The target is a DUF7674 family protein from Burkholderiales, and the sequence used here may represent a single domain of it. The site addressed by the binder is built mainly from helices.

Target sequence: MMEEVHTIFLNNLTRIQAIHQAKVAAVQYWGDDIPLTVLFAELGRAIVSEFEKFSHEERAYVFDVVEQGMNSSDAVLSTAVATGLLEAISAKISKDPNLDRKLDSQLGTVSKKYLNDWSNWHTSK

Starting sequence of the 64-residue minibinder: SKEERLQRILKRPFRGLLFLIIERDKIKNPTVDELYEAAFEYFGLQKNKEIARKVAEEVLEEFR

In silico complex, binder last:
Amino acid sequence: MMEEVHTIFLNNLTRIQAIHQAKVAAVQYWGDDIPLTVLFAELGRAIVSEFEKFSHEERAYVFDVVEQGMNSSDAVLSTAVATGLLEAISAKISKDPNLDRKLDSQLGTVSKKYLNDWSNWHTSK
Amino acid sequence: SKEERLQRILKRPFRGLLFLIIERDKIKNPTVDELYEAAFEYFGLQKNKEIARKVAEEVLEEFR
């Protein structure tokens, strides 16, 4: 079931307390019917905001879960991770070159390819 | 307002969705209806239909 795969992804990502708090705040503000891509964008922004506070192990875990979402056979999940979570990360780190470099080194292969391809497509138009 | 903020926030995801339906799904010249229906499938905007259509129109207009 599509909801089951989405629920597993969210549960894995929200094992990190700061990300869990961001999910709670997003649902509180937008409501239980928050669009999936909007929720994921809020989580992406939280990952950037809390990145420096994450341990080395937490950084690796978070970006591994993100990469698993990008590799999901569920197109709804992978699309929401790409368009919501990854694009929000990209937009937020574009303002901070040092953080940009650090987060780029943490991105998995599929995640990085998406952002590069999207960026190239976006700037060519 | 919340609705205005939602409309503004949705533009970036809709640009990403447009990219994906062109490059992944091979829809060469997407119509407003095609982008709008993809947003229902991938973003779950059932309670935001009017906003979703308006954002789809805006994003395609910018793209063209």

At one end of the site lie the target's Tyr29 and Trp30, followed by a stretch running from Asp33 to Glu42. The site also takes in helical residues from Ala75 to Ala91 and a largely aromatic group comprising Tyr114, Asp117, Trp118 and Trp121, with Lys125 nearby. The binder faces these with its first helix, parts of its second and third, and a loop.

All structures and binding effects described here, however plausible, are computed predictions and have not been measured. Each variant is made from and compared with the template, meaning the best design so far, which is initially the starting sequence. Substitutions are always in the binder.

Once Leu6 to Phe and Phe19 to Val are introduced, the predicted interaction with the target weakens greatly. In the first helix, Phe6 keeps the contact with target Trp30 and adds Pro35 and Val38. Val19, however, reaches only Trp118 and Trp121 of the target, whereas Phe19 also lies against Tyr114 and Asp117. A small branched side chain probably cannot cover this aromatic surface, although the paired substitutions cannot be judged separately.

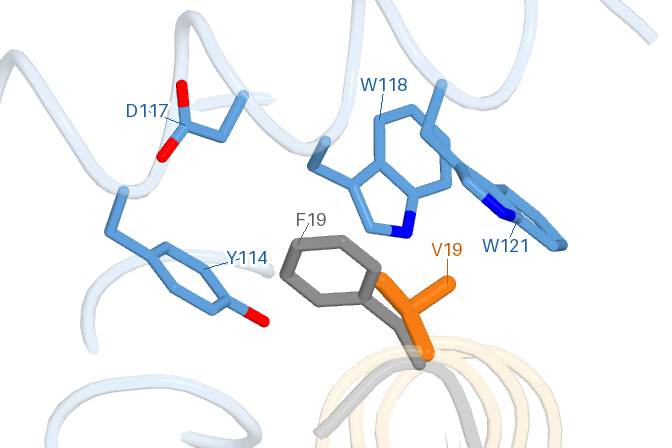
Phe19 to Val beside target Tyr114, Asp117, Trp118 and Trp121, with the old side chain in gray, the new one in orange and target residues in blue. The close-ups each come from a single predicted structure, whose polar contacts are dashed; some don't hold up in repeat predictions, and the text doesn't count them.

Leu6 to Phe with Glu23 to Met is predicted to make a much looser binder than the template. In the template, Leu6 rests on target Trp30 and Glu23 only grazes target Trp121. The variant cannot be placed reliably on the target, so no new contacts are available to explain the loss.

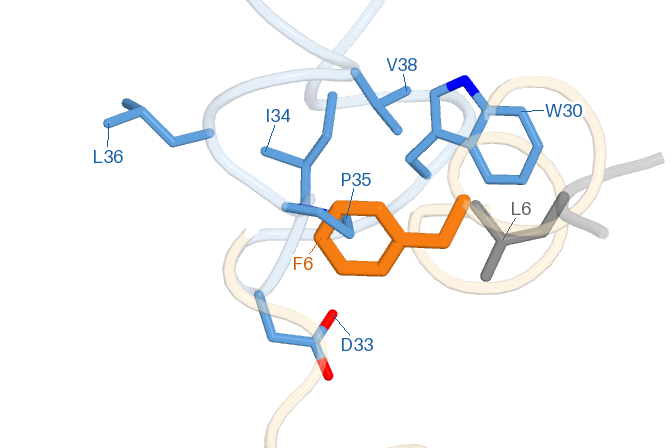
Leu6 to Phe, laid onto the template's pose, near target Trp30, Pro35 and Val38.

For the variant carrying Leu18 to Ile and Phe19 to Ile, binding is expected to decrease. Ile18 gives up the contact of Leu18 with target Trp121, although binder Ile22 now meets that ring. Like valine, Ile19 keeps target Trp118 and Trp121 but loses Tyr114 and Asp117, again suggesting that the breadth of the phenyl ring matters.

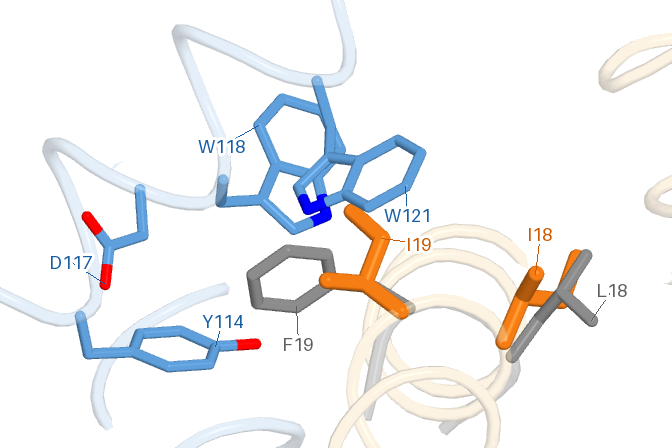
Leu18 to Ile and Phe19 to Ile, with target Tyr114, Asp117, Trp118 and Trp121.

With Leu6 to Met and Leu10 to Gln, computed affinity is sharply diminished. The template's Leu6 contacts target Trp30, and its Leu10 sits at the margin of target Thr37 and Val38. No dependable binding geometry emerges for the variant. A polar amide may be a poor replacement for leucine here, but this is conjecture.

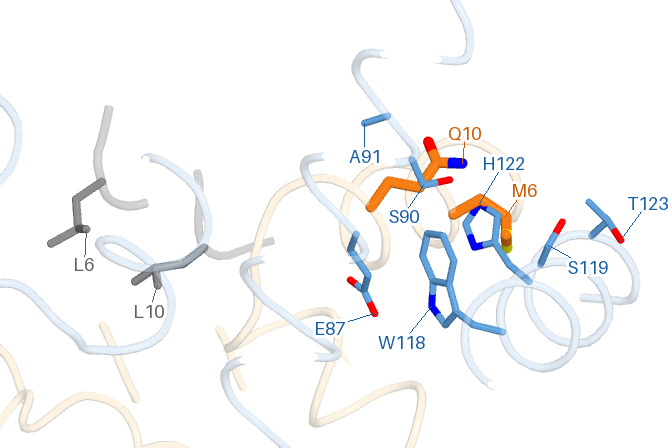
Leu6 to Met and Leu10 to Gln, laid onto the template's pose, with target Glu87, Ser90, Ala91 and Trp118.

With Pro13 to Leu and Phe19 to Leu, the modelled binder holds the target far less firmly. Leu13 touches target Thr37 and Thr83, as the proline does, while binder Ile9 loses target Trp30. Leu19 fails to reach target Tyr114 and Asp117. That deficit is shared by every aliphatic replacement of Phe19, so hydrophobicity alone appears insufficient at this position.

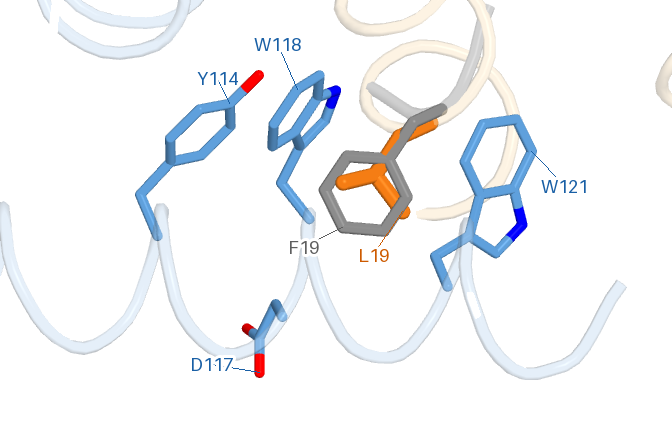
Phe19 to Leu, with target Tyr114, Asp117, Trp118 and Trp121.

Once Arg12 to Ile and Lys47 to Tyr are introduced, the predicted interaction weakens. The long Arg12 side chain lies along target Glu87 and Ala91, whereas Ile12 retains only Glu87. In the binder's loop, Tyr47 scarcely reaches target Asp33, which Lys47 contacts. Each substitution removes a positive charge near an acidic residue, but whether this causes the decline is unresolved.

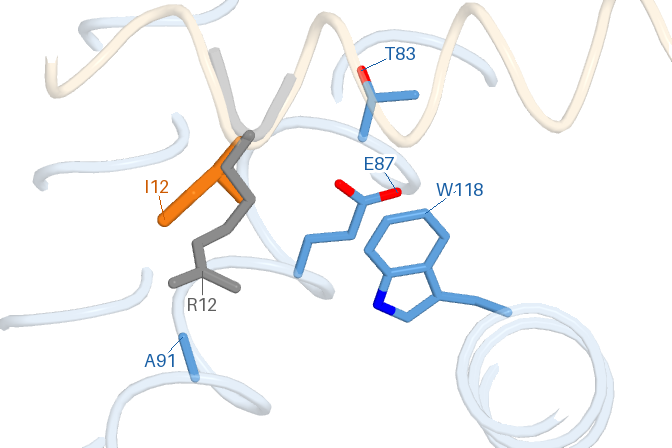
Arg12 to Ile, with target Thr83, Glu87, Ala91 and Trp118.

Leu6 to Met with Phe43 to Gly is predicted to make a tighter binder, and this variant becomes the template. Met6 extends from target Trp30 to Pro35 and Val38. In the second helix, Gly43 gives up the ring's packing against target Thr37 and Thr83, but keeps the backbone hydrogen bond to Leu36 and adds hydrogen bonding to Thr37. Removing the ring plausibly lets the two main chains approach more closely. Binder Arg12 also gains a salt bridge to target Glu87 and a hydrogen bond to Ser90, and binder Leu10 settles against target Thr37. Since Met6 also occurs in a poor variant, it is evidently no guarantee of improvement.

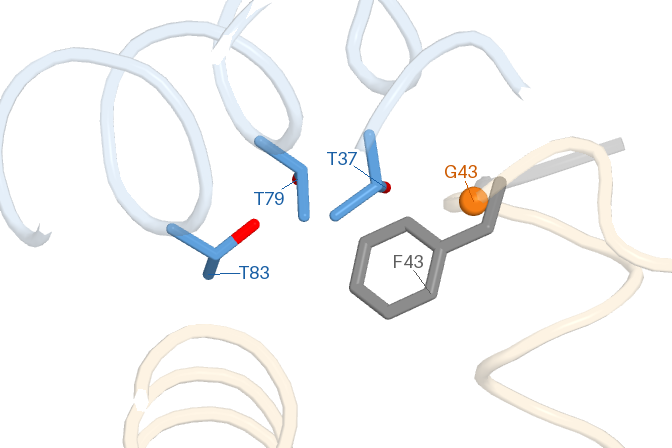
Phe43 to Gly, with target Thr37, Thr79 and Thr83.

For Glu23 to Asp together with Phe63 to Leu, binding is expected to stay level with the template, which is kept. The shorter Asp23 loses the contact that Glu23 now makes with target Trp121. In the third helix, Leu63 still touches Trp121 but lacks the packing and backbone hydrogen bond of Phe63 with target Lys125. These contacts seem to contribute little.

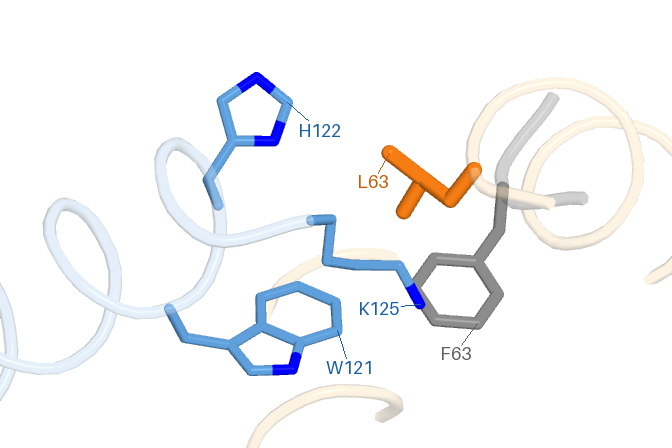
Phe63 to Leu, with target Trp121, His122 and Lys125.

With Arg12 to Ile and Pro13 to Tyr, computed affinity is diminished. Ile12 touches target Glu87 but cannot form the salt bridge or the hydrogen bond to Ser90, and it loses Ala91 and Trp118. Tyr13 remains against target Thr37 and Thr83, yet binder Met6, Ile9 and Leu10 all shed contacts. A bulky residue at position 13 may displace the first helix, though Ile12 could also be responsible.

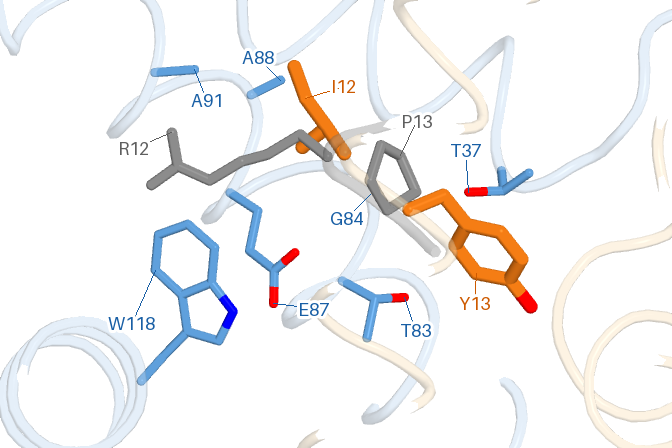
Arg12 to Ile and Pro13 to Tyr, with target Thr37, Thr83, Glu87 and Ala91.

With Leu10 to Phe and Glu62 to Phe, the modelled binder holds the target much less firmly. In the template, Leu10 fits against target Thr37 and Val38, and the backbone of Glu62 hydrogen-bonds to target Lys125. The variant has no trustworthy placement, leaving the cause open. Both replacements of Leu10 accompany such a result, which hints that leucine is worth preserving.

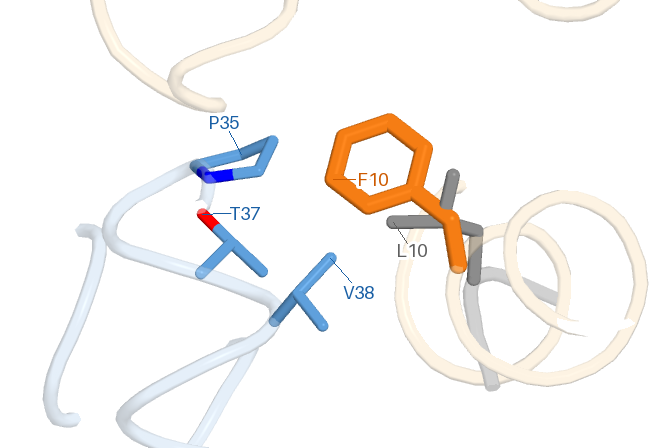
Leu10 to Phe, with target Pro35, Thr37 and Val38.

Once Pro13 to Ser and Glu41 to Tyr are introduced, the predicted interaction strengthens, and both pass into the template. Ser13 trades the proline's packing on target Thr37 and Thr83 for a hydrogen bond to Thr37. In the second helix, Tyr41 lies against target Val76, which Glu41 hardly reaches. A small hydroxyl beside a threonine and a ring against a valine are both sensible pairings, and either may account for the gain. It comes despite binder Ile9 losing target Trp30 and binder Leu10 losing Thr37 and Val38.

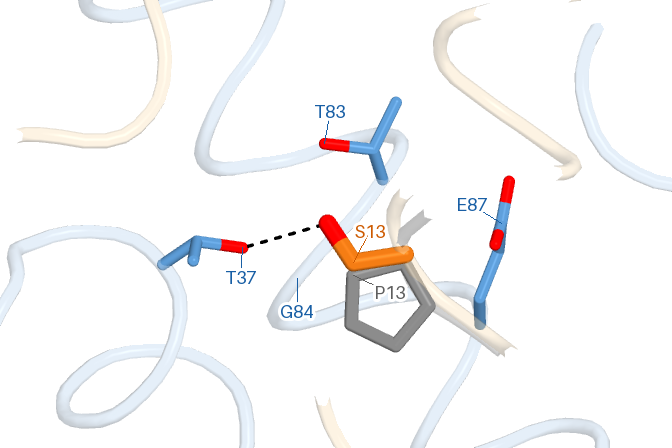
Pro13 to Ser, with target Thr37, Thr83, Gly84 and Glu87.

Glu23 to Val with Phe40 to Leu is predicted to make a tighter binder, and the template is updated with both. Val23 drops the contact of Glu23 with target Trp121, and position 40 makes no persistent target contact as either residue. The contacts therefore do not explain the improvement, which might arise from packing within the binder itself.

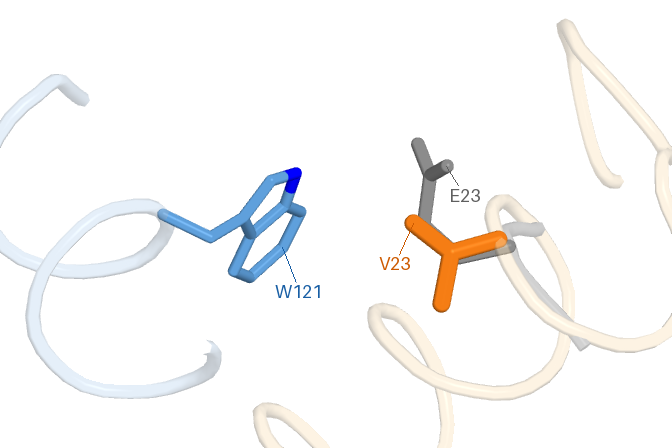
Glu23 to Val, with target Trp121.

For Arg5 to Glu combined with Leu18 to Phe, binding is expected to remain about level, so the template stands. Arg5 lies against target Tyr29 and Trp30 and forms a salt bridge with Glu42. Glu5 loses the bridge but keeps both rings and hydrogen-bonds to Tyr29, which may compensate. Phe18 meets target Trp121 as Leu18 does, with no evident benefit from its greater size.

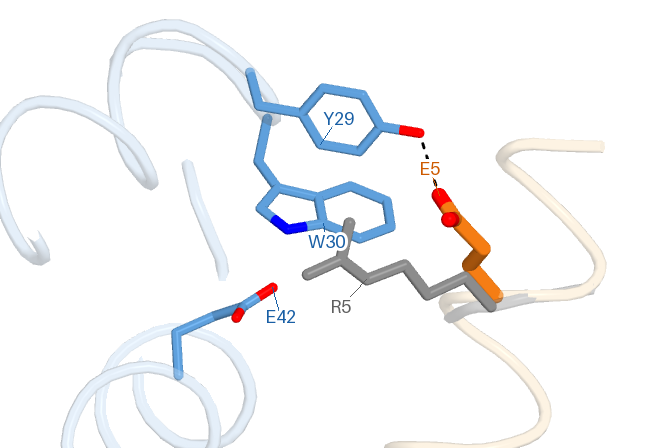
Arg5 to Glu, with target Tyr29, Trp30 and Glu42.

With Arg5 to Tyr and Ile9 to Asp, computed affinity is essentially retained, and neither is adopted. Tyr5 preserves the packing on target Tyr29 and Trp30 and replaces the salt bridge with hydrogen bonds to Glu42 and Arg45. Asp9 abandons the nonpolar contact of Ile9 with target Val38 and pairs with Arg45, but also sits near the like-charged Glu42. These gains and losses may roughly cancel.

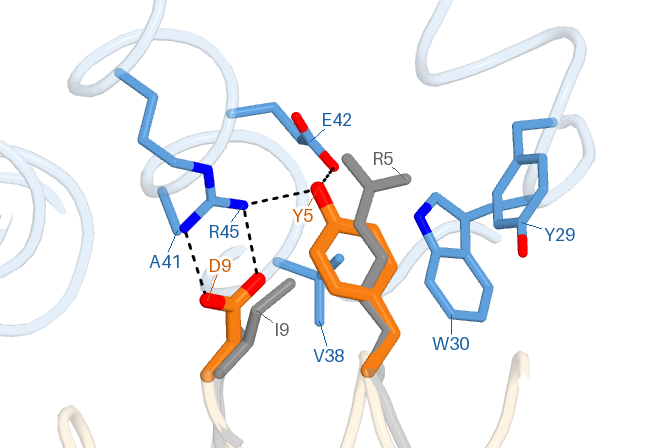
Arg5 to Tyr and Ile9 to Asp, with target Tyr29, Trp30, Val38, Glu42 and Arg45.

With Arg5 to Met and Leu18 to Val, the modelled binder holds the target about as firmly as the template, which is unchanged. Met5 lies on target Tyr29 and Trp30 without any salt bridge to Glu42, suggesting that covering the rings is enough. Val18, although smaller than leucine, still reaches target Trp121.

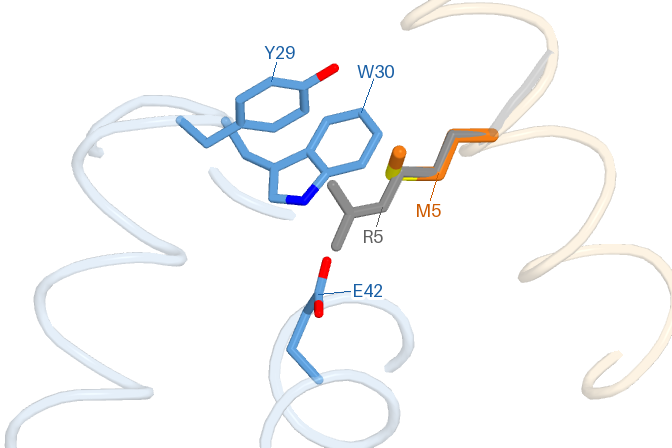
Arg5 to Met, with target Tyr29, Trp30 and Glu42.

Once Arg12 to Gly and Asn48 to Lys are introduced, the predicted interaction persists almost unaltered, and the template is kept. Gly12 forfeits the arginine's packing on target Glu87 and Ala91, while binder Ser13 gains packing on target Thr37. Loop position 48 only brushes target Pro35 before and after. Arg12 thus seems dispensable in this template, so the earlier declines with Ile12 may reflect its branched shape, the accompanying substitutions or the different templates.

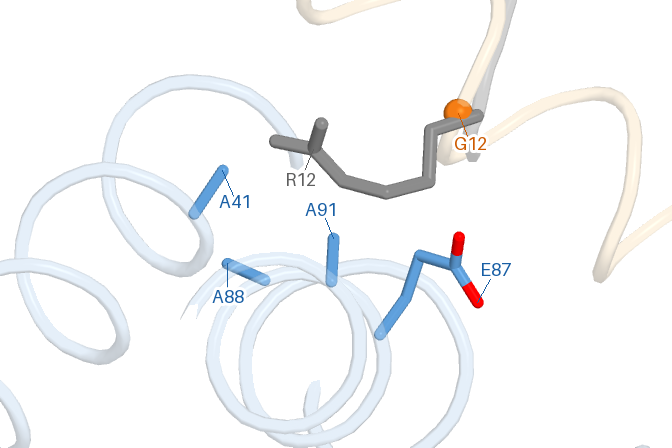
Arg12 to Gly, with target Ala41, Glu87, Ala88 and Ala91.

Arg5 to Glu with Leu20 to Val is predicted to make the binder neither appreciably tighter nor looser, and is not carried forward. Glu5 again contacts target Tyr29 and Trp30 and hydrogen-bonds to Tyr29. Here it also lies close to the like-charged target Glu42, with no apparent net penalty. Val20 maintains the contact of Leu20 with target Tyr114.

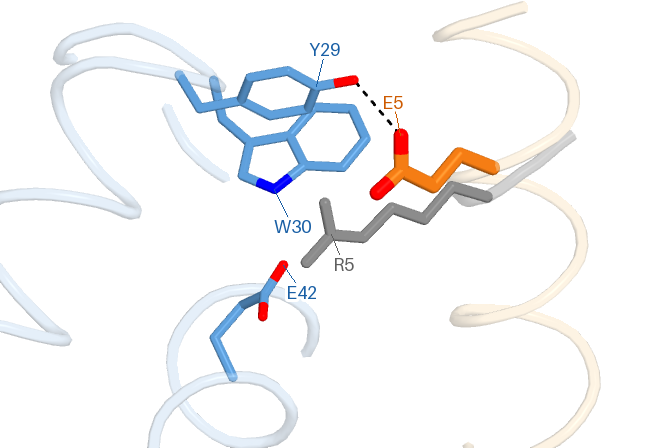
Arg5 to Glu, with target Tyr29, Trp30 and Glu42.

For Arg5 to Glu paired with Gly16 to Ala, binding is expected to stay close to that of the template, which remains in place. Glu5 once more exchanges the salt bridge for a hydrogen bond to target Tyr29. The methyl group of Ala16 meets target Thr83 and Trp118, which glycine only skims. Binder Arg15 and Leu20 also gain contacts, while binder Arg12 loses target Ala91. There appears to be room for a methyl group, but no clear reward.

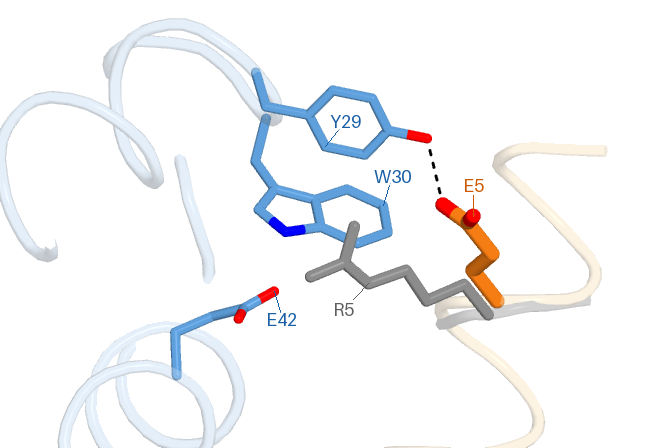
Arg5 to Glu, with target Tyr29, Trp30 and Glu42.

With Arg12 to Lys and Phe63 to Asp, computed affinity is roughly retained, and the template is not replaced. Lys12 keeps target Ala91 but loses Glu87. Asp63 makes only glancing contact with target Trp121 and Lys125, against which Phe63 packs. As with Leu63, the result suggests that this end of the binder is peripheral.

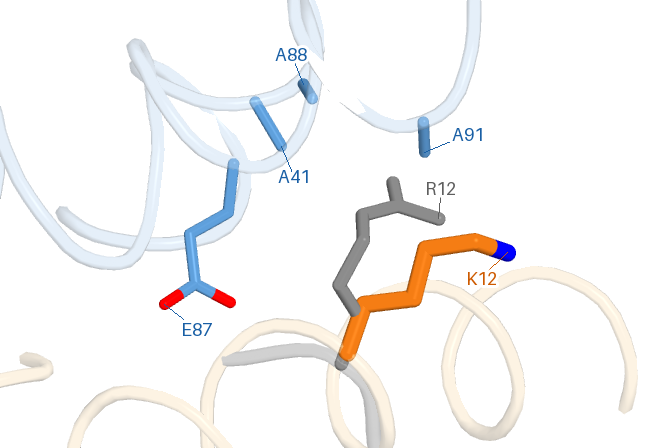
Arg12 to Lys, with target Ala41, Glu87, Ala88 and Ala91.

The best design overall combines Leu6 to Met, Pro13 to Ser, Glu23 to Val, Phe40 to Leu, Glu41 to Tyr and Phe43 to Gly. It is predicted to bind far better than the starting design, and its interface is modelled with confidence.

Final sequence: SKEERMQRILKRSFRGLLFLIIVRDKIKNPTVDELYEAALYYGGLQKNKEIARKVAEEVLEEFR

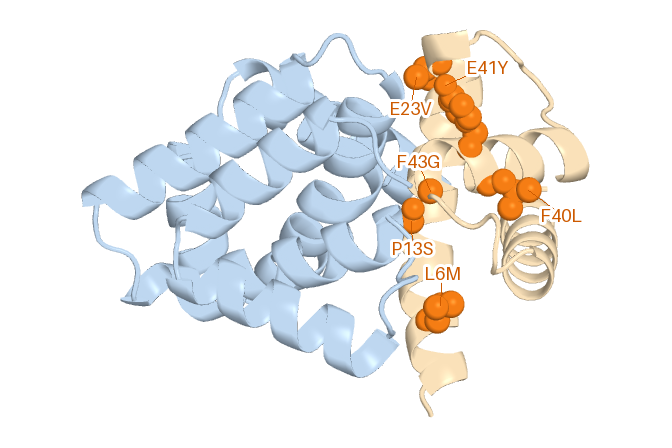
The whole final complex, with the target in pale blue, the binder in pale orange and side chains that differ from the start as orange spheres.

The predictions favor a binder that covers both aromatic regions of this target and makes close hydrogen bonds between them. The clearest preference is for phenylalanine at binder position 19, spanning target Tyr114, Asp117, Trp118 and Trp121, flanked by nonpolar residues at 18 and 20. Near target Leu36 and Thr37, small residues are favored: Gly43 for backbone hydrogen bonding and Ser13 for its hydroxyl. Flexible, nonpolar Met6 suits target Trp30 and Pro35, and aromatic Tyr41 suits target Val76. Binder Val23 and Leu40 are favored as a pair without steady target contact. Because all substitutions come in pairs, these individual roles are inferred. Binder Lys2 on target Tyr29 and Trp30, Arg24 on Thr79, Tyr42 on Ala75, Val76 and Thr79, and Leu45 on Pro35 also carry the modelled interface but are untested.

Binder position 5 accepts charged, aromatic or nonpolar side chains that lie on target Tyr29 and Trp30, and position 63 is similarly tolerant. The predictions argue against aliphatic residues at 19 and, more tentatively, against bulk at 13, isoleucine at 12, phenylalanine at 6, and glutamine or phenylalanine in place of Leu10.